Q: The target is a bacterial PD-(D/E)XK nuclease superfamily protein.

Target sequence: MEDATSHGRIDMAVLHAGRVFLFEFKVVDRQATGQALRQIKDRGYADKYRARGEPIHLVGIEFGRAERNVVGFEVETLGG

Starting antibody Fv, numbered sequentially along each chain: VH: QITLKESGPTLVKPTQTLTLTCTFSGFSLSTFPVVVSWIRQPPGKALEWLASIYANGAKDYNPSLKSRLTVTKDTSKNQVVLTMTNMDPVDTATYYCAREYYYPFQYWGQGTLVTVSS VL: DIQMTQSPSSLSTSVGDRVTITCRASQDIDDDLAWYQQKPGKAPKLLIYDASYLLSGVASRFSGSGSGTDFTFTISSLQPEDVATYFCQQDDKLPLTFGQGTKLEIK

Folding the sequences together gives this model.
Amino acid sequence: MEDATSHGRIDMAVLHAGRVFLFEFKVVDRQATGQALRQIKDRGYADKYRARGEPIHLVGIEFGRAERNVVGFEVETLGG
Amino acid sequence: QITLKESGPTLVKPTQTLTLTCTFSGFSLSTFPVVVSWIRQPPGKALEWLASIYANGAKDYNPSLKSRLTVTKDTSKNQVVLTMTNMDPVDTATYYCAREYYYPFQYWGQGTLVTVSS
Amino acid sequence: DIQMTQSPSSLSTSVGDRVTITCRASQDIDDDLAWYQQKPGKAPKLLIYDASYLLSGVASRFSGSGSGTDFTFTISSLQPEDVATYFCQQDDKLPLTFGQGTKLEIK
Repeated sequence: MEDATSHGRIDMAVLHAGRVFLFEFKVVDRQATGQALRQIKDRGYADKYRARGEPIHLVGIEFGRAERNVVGFEVETLGG
Repeated sequence: QITLKESGPTLVKPTQTLTLTCTFSGFSLSTFPVVVSWIRQPPGKALEWLASIYANGAKDYNPSLKSRLTVTKDTSKNQVVLTMTNMDPVDTATYYCAREYYYPFQYWGQGTLVTVSS
Repeated sequence: DIQMTQSPSSLSTSVGDRVTITCRASQDIDDDLAWYQQKPGKAPKLLIYDASYLLSGVASRFSGSGSGTDFTFTISSLQPEDVATYFCQQDDKLPLTFGQGTKLEIK
């Protein structure tokens, strides 16, 4: 599920129960460094949802290639 | 103000073990998710990444040096420690600690020159 | 290991000139590339991350571009305080690796 912005596409956007959830996934060789959440913020993926007035949850997920599992999970909430 | 400072010996003899300590000021190592890394630079040469220690205590080592490296964290002292065994003159370099979170290596210590010589 | 190769190794030019430095990765690293400035006796300073994003507080004359294996760093109008060594770093795969650097001087 994709949603395009001026800087690319968010991996997944979910509109549920009066909230917006924006997900970015990054496969990494190391433990969490916060780069997935940083990319959501840098690329302005929330901008098109701002007018809705709903809370926007930015969810950065880093998936470890060797671990074959989630190694990073960071959330930041905007507005509402 | 976030600062990092490396401390330890500046002269080491071949075969000895080097122990370096990185001390953080202005920030707590218990704050998630901060990654601390050790990076060295031989005189006039490229930087070389040595090791990283993560907020959750996991560690990564440069595979070419893994058998010689140990990195540990003491959050009560706000310190990260690097140990490197069997030092050789080719290990002469400036050793840095650096911090990353969100961005690559944004915060660095001033570095400490370690000379390996008999 | 991913090798990072910079060109040129040194460059001497005039204040106000445009400076271009290239960095090539031996494997595809997407946009996982950073650029640093290092002055003699000092620790590196991060300027650019994710190939093209300028860190807050860094002068706008610095820029970066590229993806995959070929990357470019540009100073649009060289200033005296820009005399330094510049190098790239990939953080896509372990071990993290750095370019050998480009020494920039003013004529």

A: All structures and outcomes here are computed predictions, with no experimental measurement behind them.

Q: How does the candidate with heavy Y101D and Y102W, both in CDR-H3, fare?

A: It ranks worse, so the starting design remains the current lead. Heavy Tyr101 only grazes target Thr33 and Glu74, while heavy Tyr102 forms a backbone hydrogen bond with target Thr33 and rests against Leu37, Arg38 and Lys41. The variant cannot be placed reliably, and neither mutation can be blamed alone.

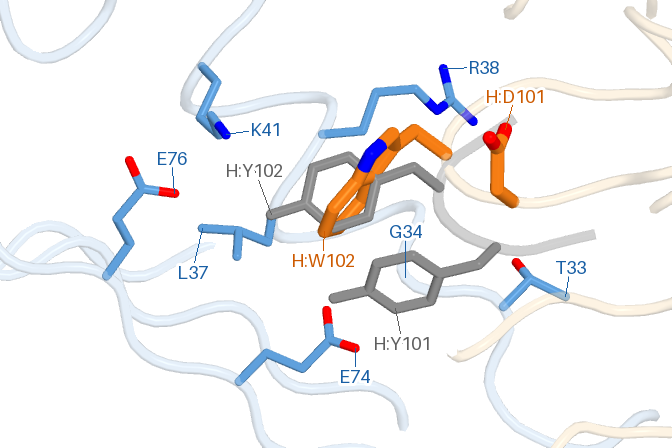
Heavy Y101D and Y102W near target Thr33, Leu37 and Arg38, with old side chains gray, new ones orange and target residues blue. Only one of the repeated predictions is pictured each time, with dashes for its possible hydrogen bonds; the description keeps to bonds found in a majority of the models.

Q: What about light Y49Q, in the framework?

A: This ranks better and becomes the current lead. Glutamine keeps the tyrosine's hydrogen bond to target Asp42 while giving up the aromatic ring. Elsewhere, heavy Phe32, Pro33 and Tyr102 gain contacts along target Ala32 to Gly34, and heavy Val35 leaves target Thr33. The benefit may come from that resettling.

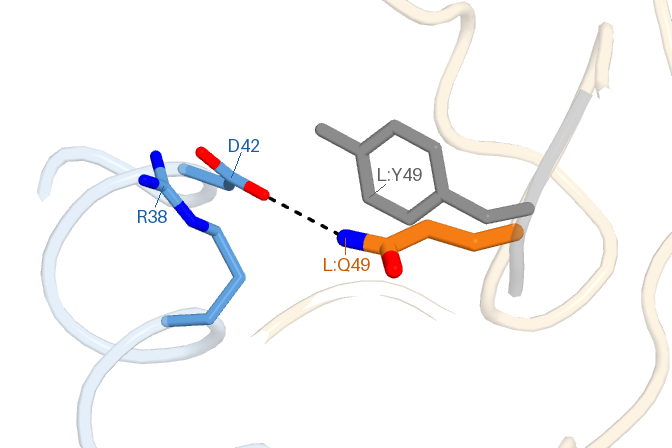
Light Y49Q beside target Arg38 and Asp42.

Q: And heavy P33L, in CDR-H1?

A: It is predicted to be very damaging. The proline sits against target Ala32 and Thr33, and leucine yields no dependable binding geometry. A larger side chain may fit poorly against this loop.

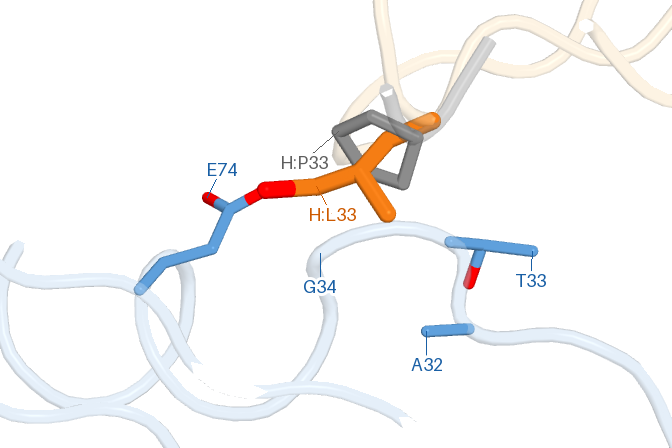
Heavy P33L near target Ala32, Thr33 and Gly34.

Q: What does heavy Y102L do?

A: It ranks far worse. In the current lead, this tyrosine bonds backbone to backbone with target Thr33 and lies across Gly34, Leu37, Arg38 and Glu74. The variant's placement is uncertain, but leucine plausibly cannot cover the same surface as a flat ring.

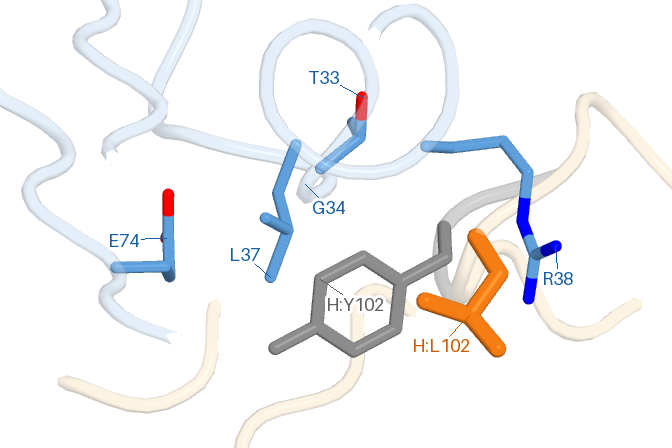
Heavy Y102L, overlaid on the earlier pose, near target Thr33, Leu37 and Arg38.

Q: How about heavy S52G, in CDR-H2?

A: The mutation is predicted to be tolerated, ranking about level, and is not kept. The serine's hydrogen bond to target Arg30 disappears, as do contacts from light Tyr53 to target Asp42 and light Leu94 to target Asp29. Heavy Tyr103 gains a hydrogen bond to target Asp42, which may compensate.

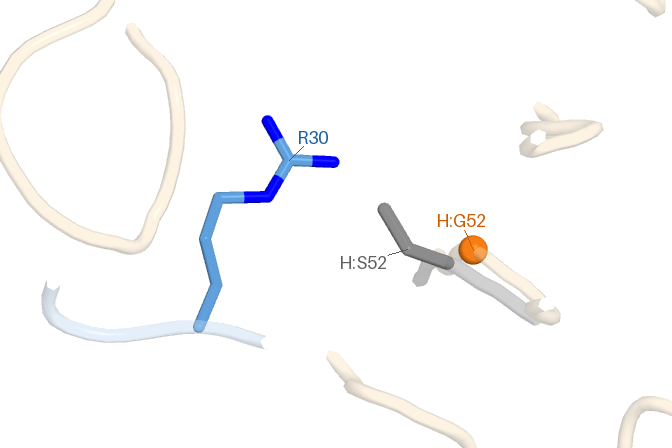
Heavy S52G beside target Arg30.

Q: What happens with heavy P33G?

A: It is far inferior by the score. No trustworthy arrangement replaces the proline's fit against target Ala32 and Thr33. Since both leucine and glycine fare badly, proline's particular shape and backbone rigidity probably matter.

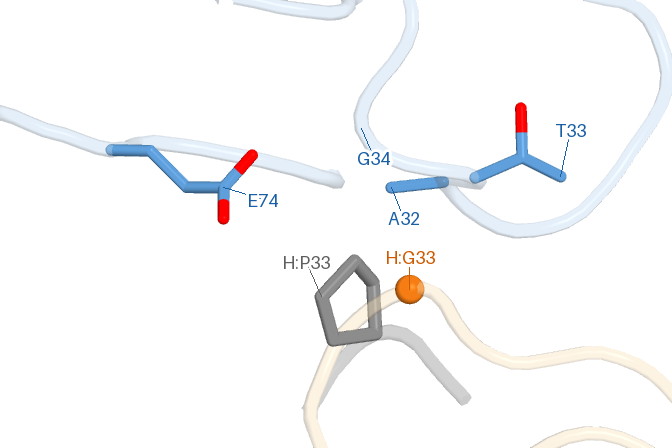
Heavy P33G near target Ala32, Thr33 and Gly34.

Q: And heavy N56I, in CDR-H2?

A: This candidate ranks far worse. The asparagine hydrogen-bonds to target Gln31, which isoleucine's side chain cannot do. Losing that polar partner is a plausible cause, though the variant's structure is too uncertain to confirm it.

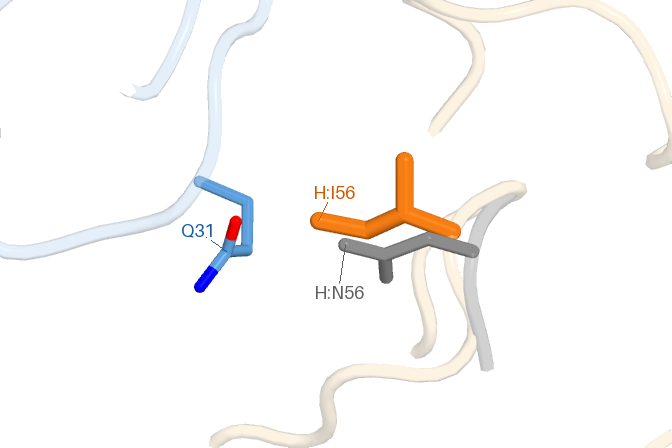
Heavy N56I, overlaid on the earlier pose, beside target Gln31.

Q: Where does heavy S52Q land?

A: It is predicted to be severely damaging. Glutamine could in principle bond to target Arg30 as serine does, yet no reliable complex emerges. With glycine tolerated here, limited room seems a likelier explanation than a missing bond.

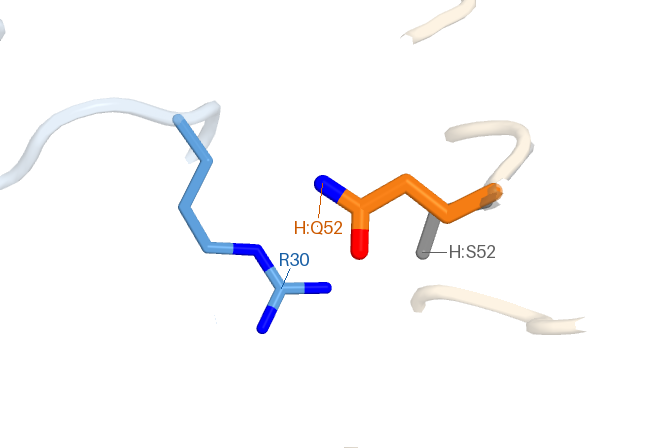
Heavy S52Q, overlaid on the earlier pose, beside target Arg30.

Q: What comes of light D50Y, in CDR-L2?

A: It ranks far worse. The aspartate forms a salt bridge with target Arg43 and hydrogen bonds to Gln35 and Gln39. A bulky, neutral tyrosine probably suits this polar helix poorly, although its own contacts cannot be assigned.

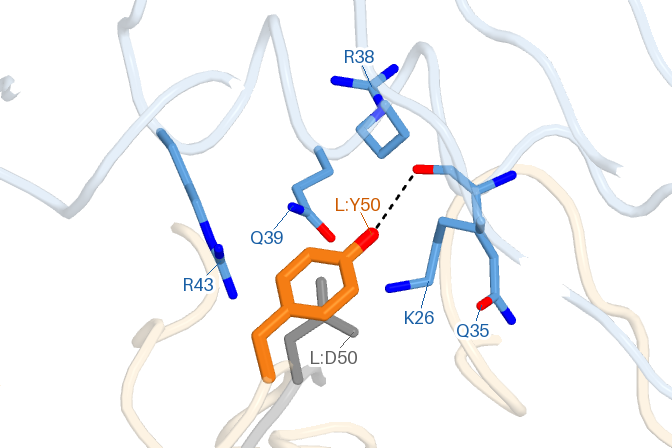
Light D50Y near target Gln35, Gln39 and Arg43.

Q: And light L94D, in CDR-L3?

A: By the score, it is far inferior. The leucine nestles against target Asp29 and Arg30, with a backbone hydrogen bond to Asp29. The variant has no convincing placement, perhaps because aspartate offers less nonpolar surface and repels target Asp29.

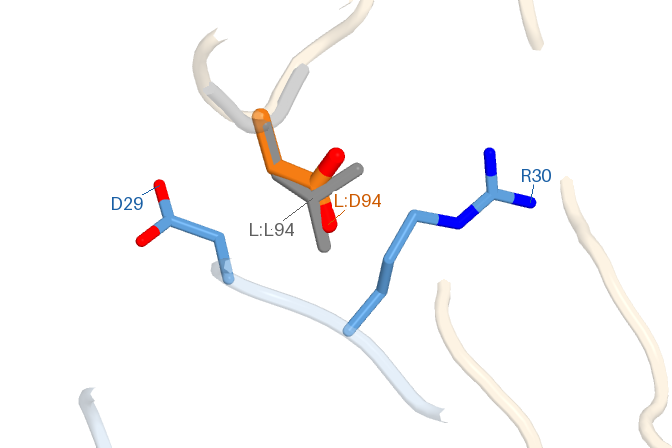
Light L94D, overlaid on the earlier pose, beside target Asp29 and Arg30.

Q: How does heavy Y54A, in CDR-H2, compare?

A: It ranks worse, so the current lead still carries only light Y49Q. Tyrosine hydrogen-bonds to target Arg30 and leans on both Arg30 and Gln31, whereas alanine reaches only Gln31. Heavy Ser52 also loses target Arg30, and heavy Phe32 and Pro33 lose target Ala32. New contacts, including a hydrogen bond from heavy Asp60 to target Gln31, apparently do not make up the difference.

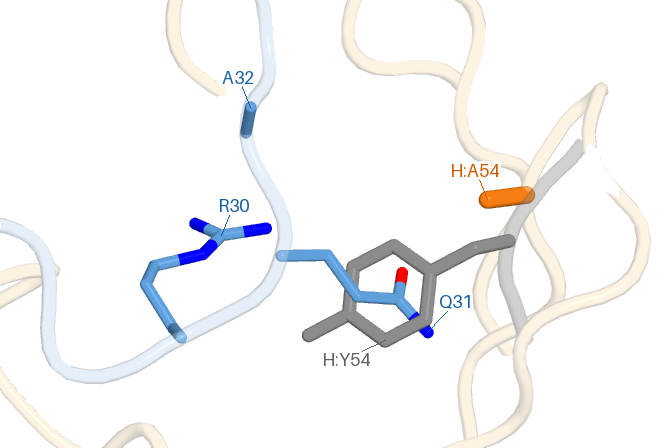
Heavy Y54A near target Arg30, Gln31 and Ala32.

Q: What about heavy A55S in CDR-H2 together with light D91Y in CDR-L3?

A: The pair is predicted to be advantageous, and both enter the current lead. Heavy position 55 has no persistent target contact before or after. Light position 91 trades a salt bridge with target Arg30 for contact with Gln35, whose amide can lie against an aromatic ring. Target Arg30 also loses its bond to heavy Ser52 and its packing with heavy Tyr54. The light mutation is the more visible change, but neither can be credited separately.

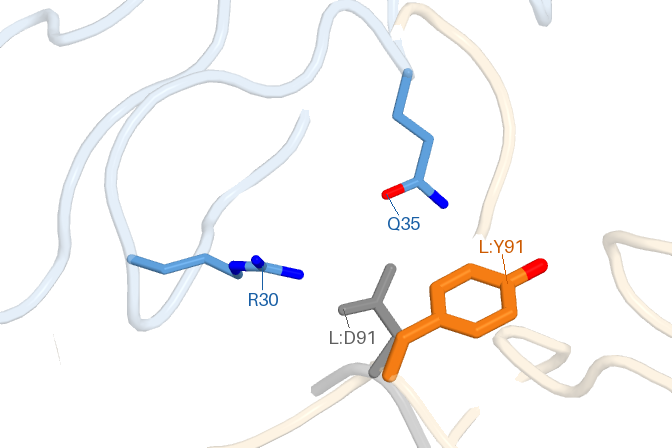
Light D91Y near target Arg30 and Gln35.

Q: What does light Q49Y, restoring the starting residue, do?

A: It is superior by the score and becomes the current lead. Glutamine here hydrogen-bonds to target Arg38 and Asp42; tyrosine keeps the Asp42 bond and lays its ring against both. The earlier preference has reversed, suggesting that the better residue depends on the background, which now includes heavy Ser55 and light Tyr91.

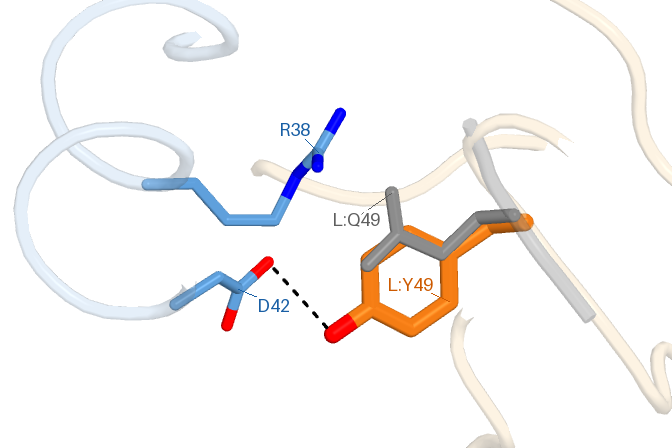
Light Q49Y beside target Arg38 and Asp42.

Q: And heavy E100R in CDR-H3 with light Y53L in CDR-L2?

A: Together they rank far worse. Heavy Glu100 forms a salt bridge with target Arg30, while arginine instead rests on target Thr33. Light Tyr53 lies against target Asp42, while leucine merely brushes His7 and Arg43. Heavy Asp60 picks up a salt bridge to target Arg30, but heavy Tyr54 and Tyr102 lose their hydrogen bonds to target Arg30 and Thr33, respectively. The charge reversal is a reasonable suspect, though its effect is not isolated.

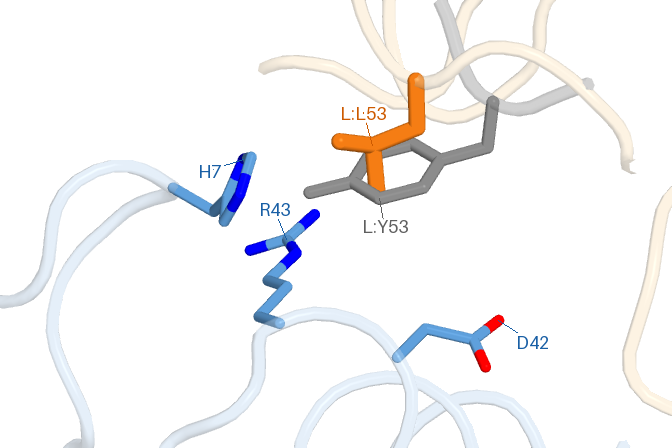
Light Y53L near target His7, Asp42 and Arg43.

Q: How does heavy F32K, in CDR-H1, do?

A: It is inferior by the score. Phenylalanine covers target Ala32, Gly72 and Glu74, whereas lysine hardly reaches Glu74 despite its opposite charge. Heavy Pro33 and Tyr101 gain contacts with that glutamate, and light Leu94 loses packing against target Asp29. A ring seems more useful here than a flexible positive charge.

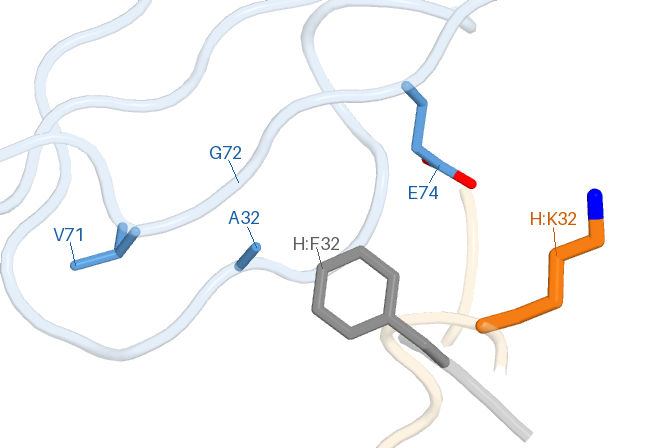
Heavy F32K near target Ala32, Gly72 and Glu74.

Q: And heavy F32H?

A: It is predicted to be tolerated, ranking about the same, and the current lead stands. Histidine touches and hydrogen-bonds to target Glu74, which may offset losing phenylalanine's contacts with target Ala32 and Gly72.

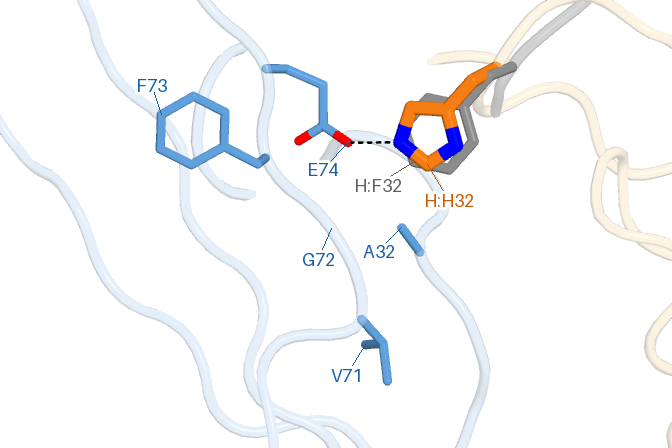
Heavy F32H near target Ala32, Gly72 and Glu74.

Q: Which design is best overall?

A: It is the one carrying heavy A55S and light D91Y, with light Tyr49 restored. It ranks far better than the start, and its predicted interface is moderately confident.

Its sequence is: VH: QITLKESGPTLVKPTQTLTLTCTFSGFSLSTFPVVVSWIRQPPGKALEWLASIYSNGAKDYNPSLKSRLTVTKDTSKNQVVLTMTNMDPVDTATYYCAREYYYPFQYWGQGTLVTVSS VL: DIQMTQSPSSLSTSVGDRVTITCRASQDIDDDLAWYQQKPGKAPKLLIYDASYLLSGVASRFSGSGSGTDFTFTISSLQPEDVATYFCQQYDKLPLTFGQGTKLEIK

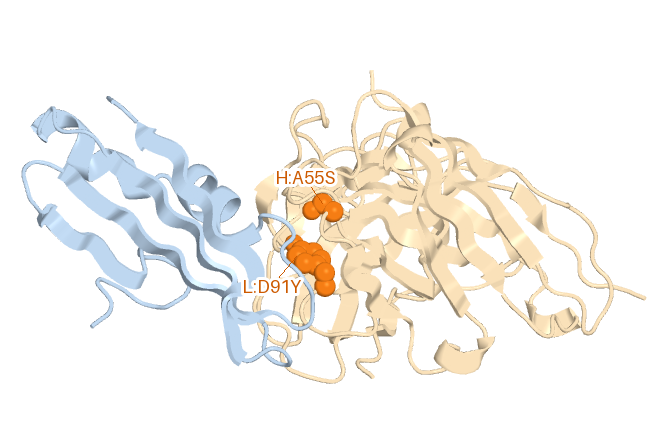
The whole final complex, with the target pale blue, the binder pale orange and side chains that differ from the start as orange spheres.

Q: What does this target want from a binder?

A: Along the target loop from Asp29 to Gly34, the predictions favor close packing combined with specific polar partners. That means proline at heavy 33, tyrosines at heavy 54 and 102, leucine at light 94 and a hydrogen-bonding asparagine at heavy 56. Heavy 32 suits a ring, heavy 52 should stay small, and heavy 100 probably does best as an acid facing target Arg30.

Along the target helix from Gln35 to Arg43, they favor aspartate at light 50 facing the arginines. In the best design, light Asp31 and Asp32 add salt bridges to target Arg43 and Lys26, and light Tyr49, Tyr53 and Tyr91 supply aromatic surface. Light Tyr91 is supported only together with heavy Ser55, and the choice at light 49 depends on context.

The predictions argue against replacing heavy Pro33, enlarging heavy Ser52, removing the rings at heavy 32, 54 or 102, giving up the polar contacts of heavy Asn56 or light Asp50, or placing an acid at light 94 beside target Asp29.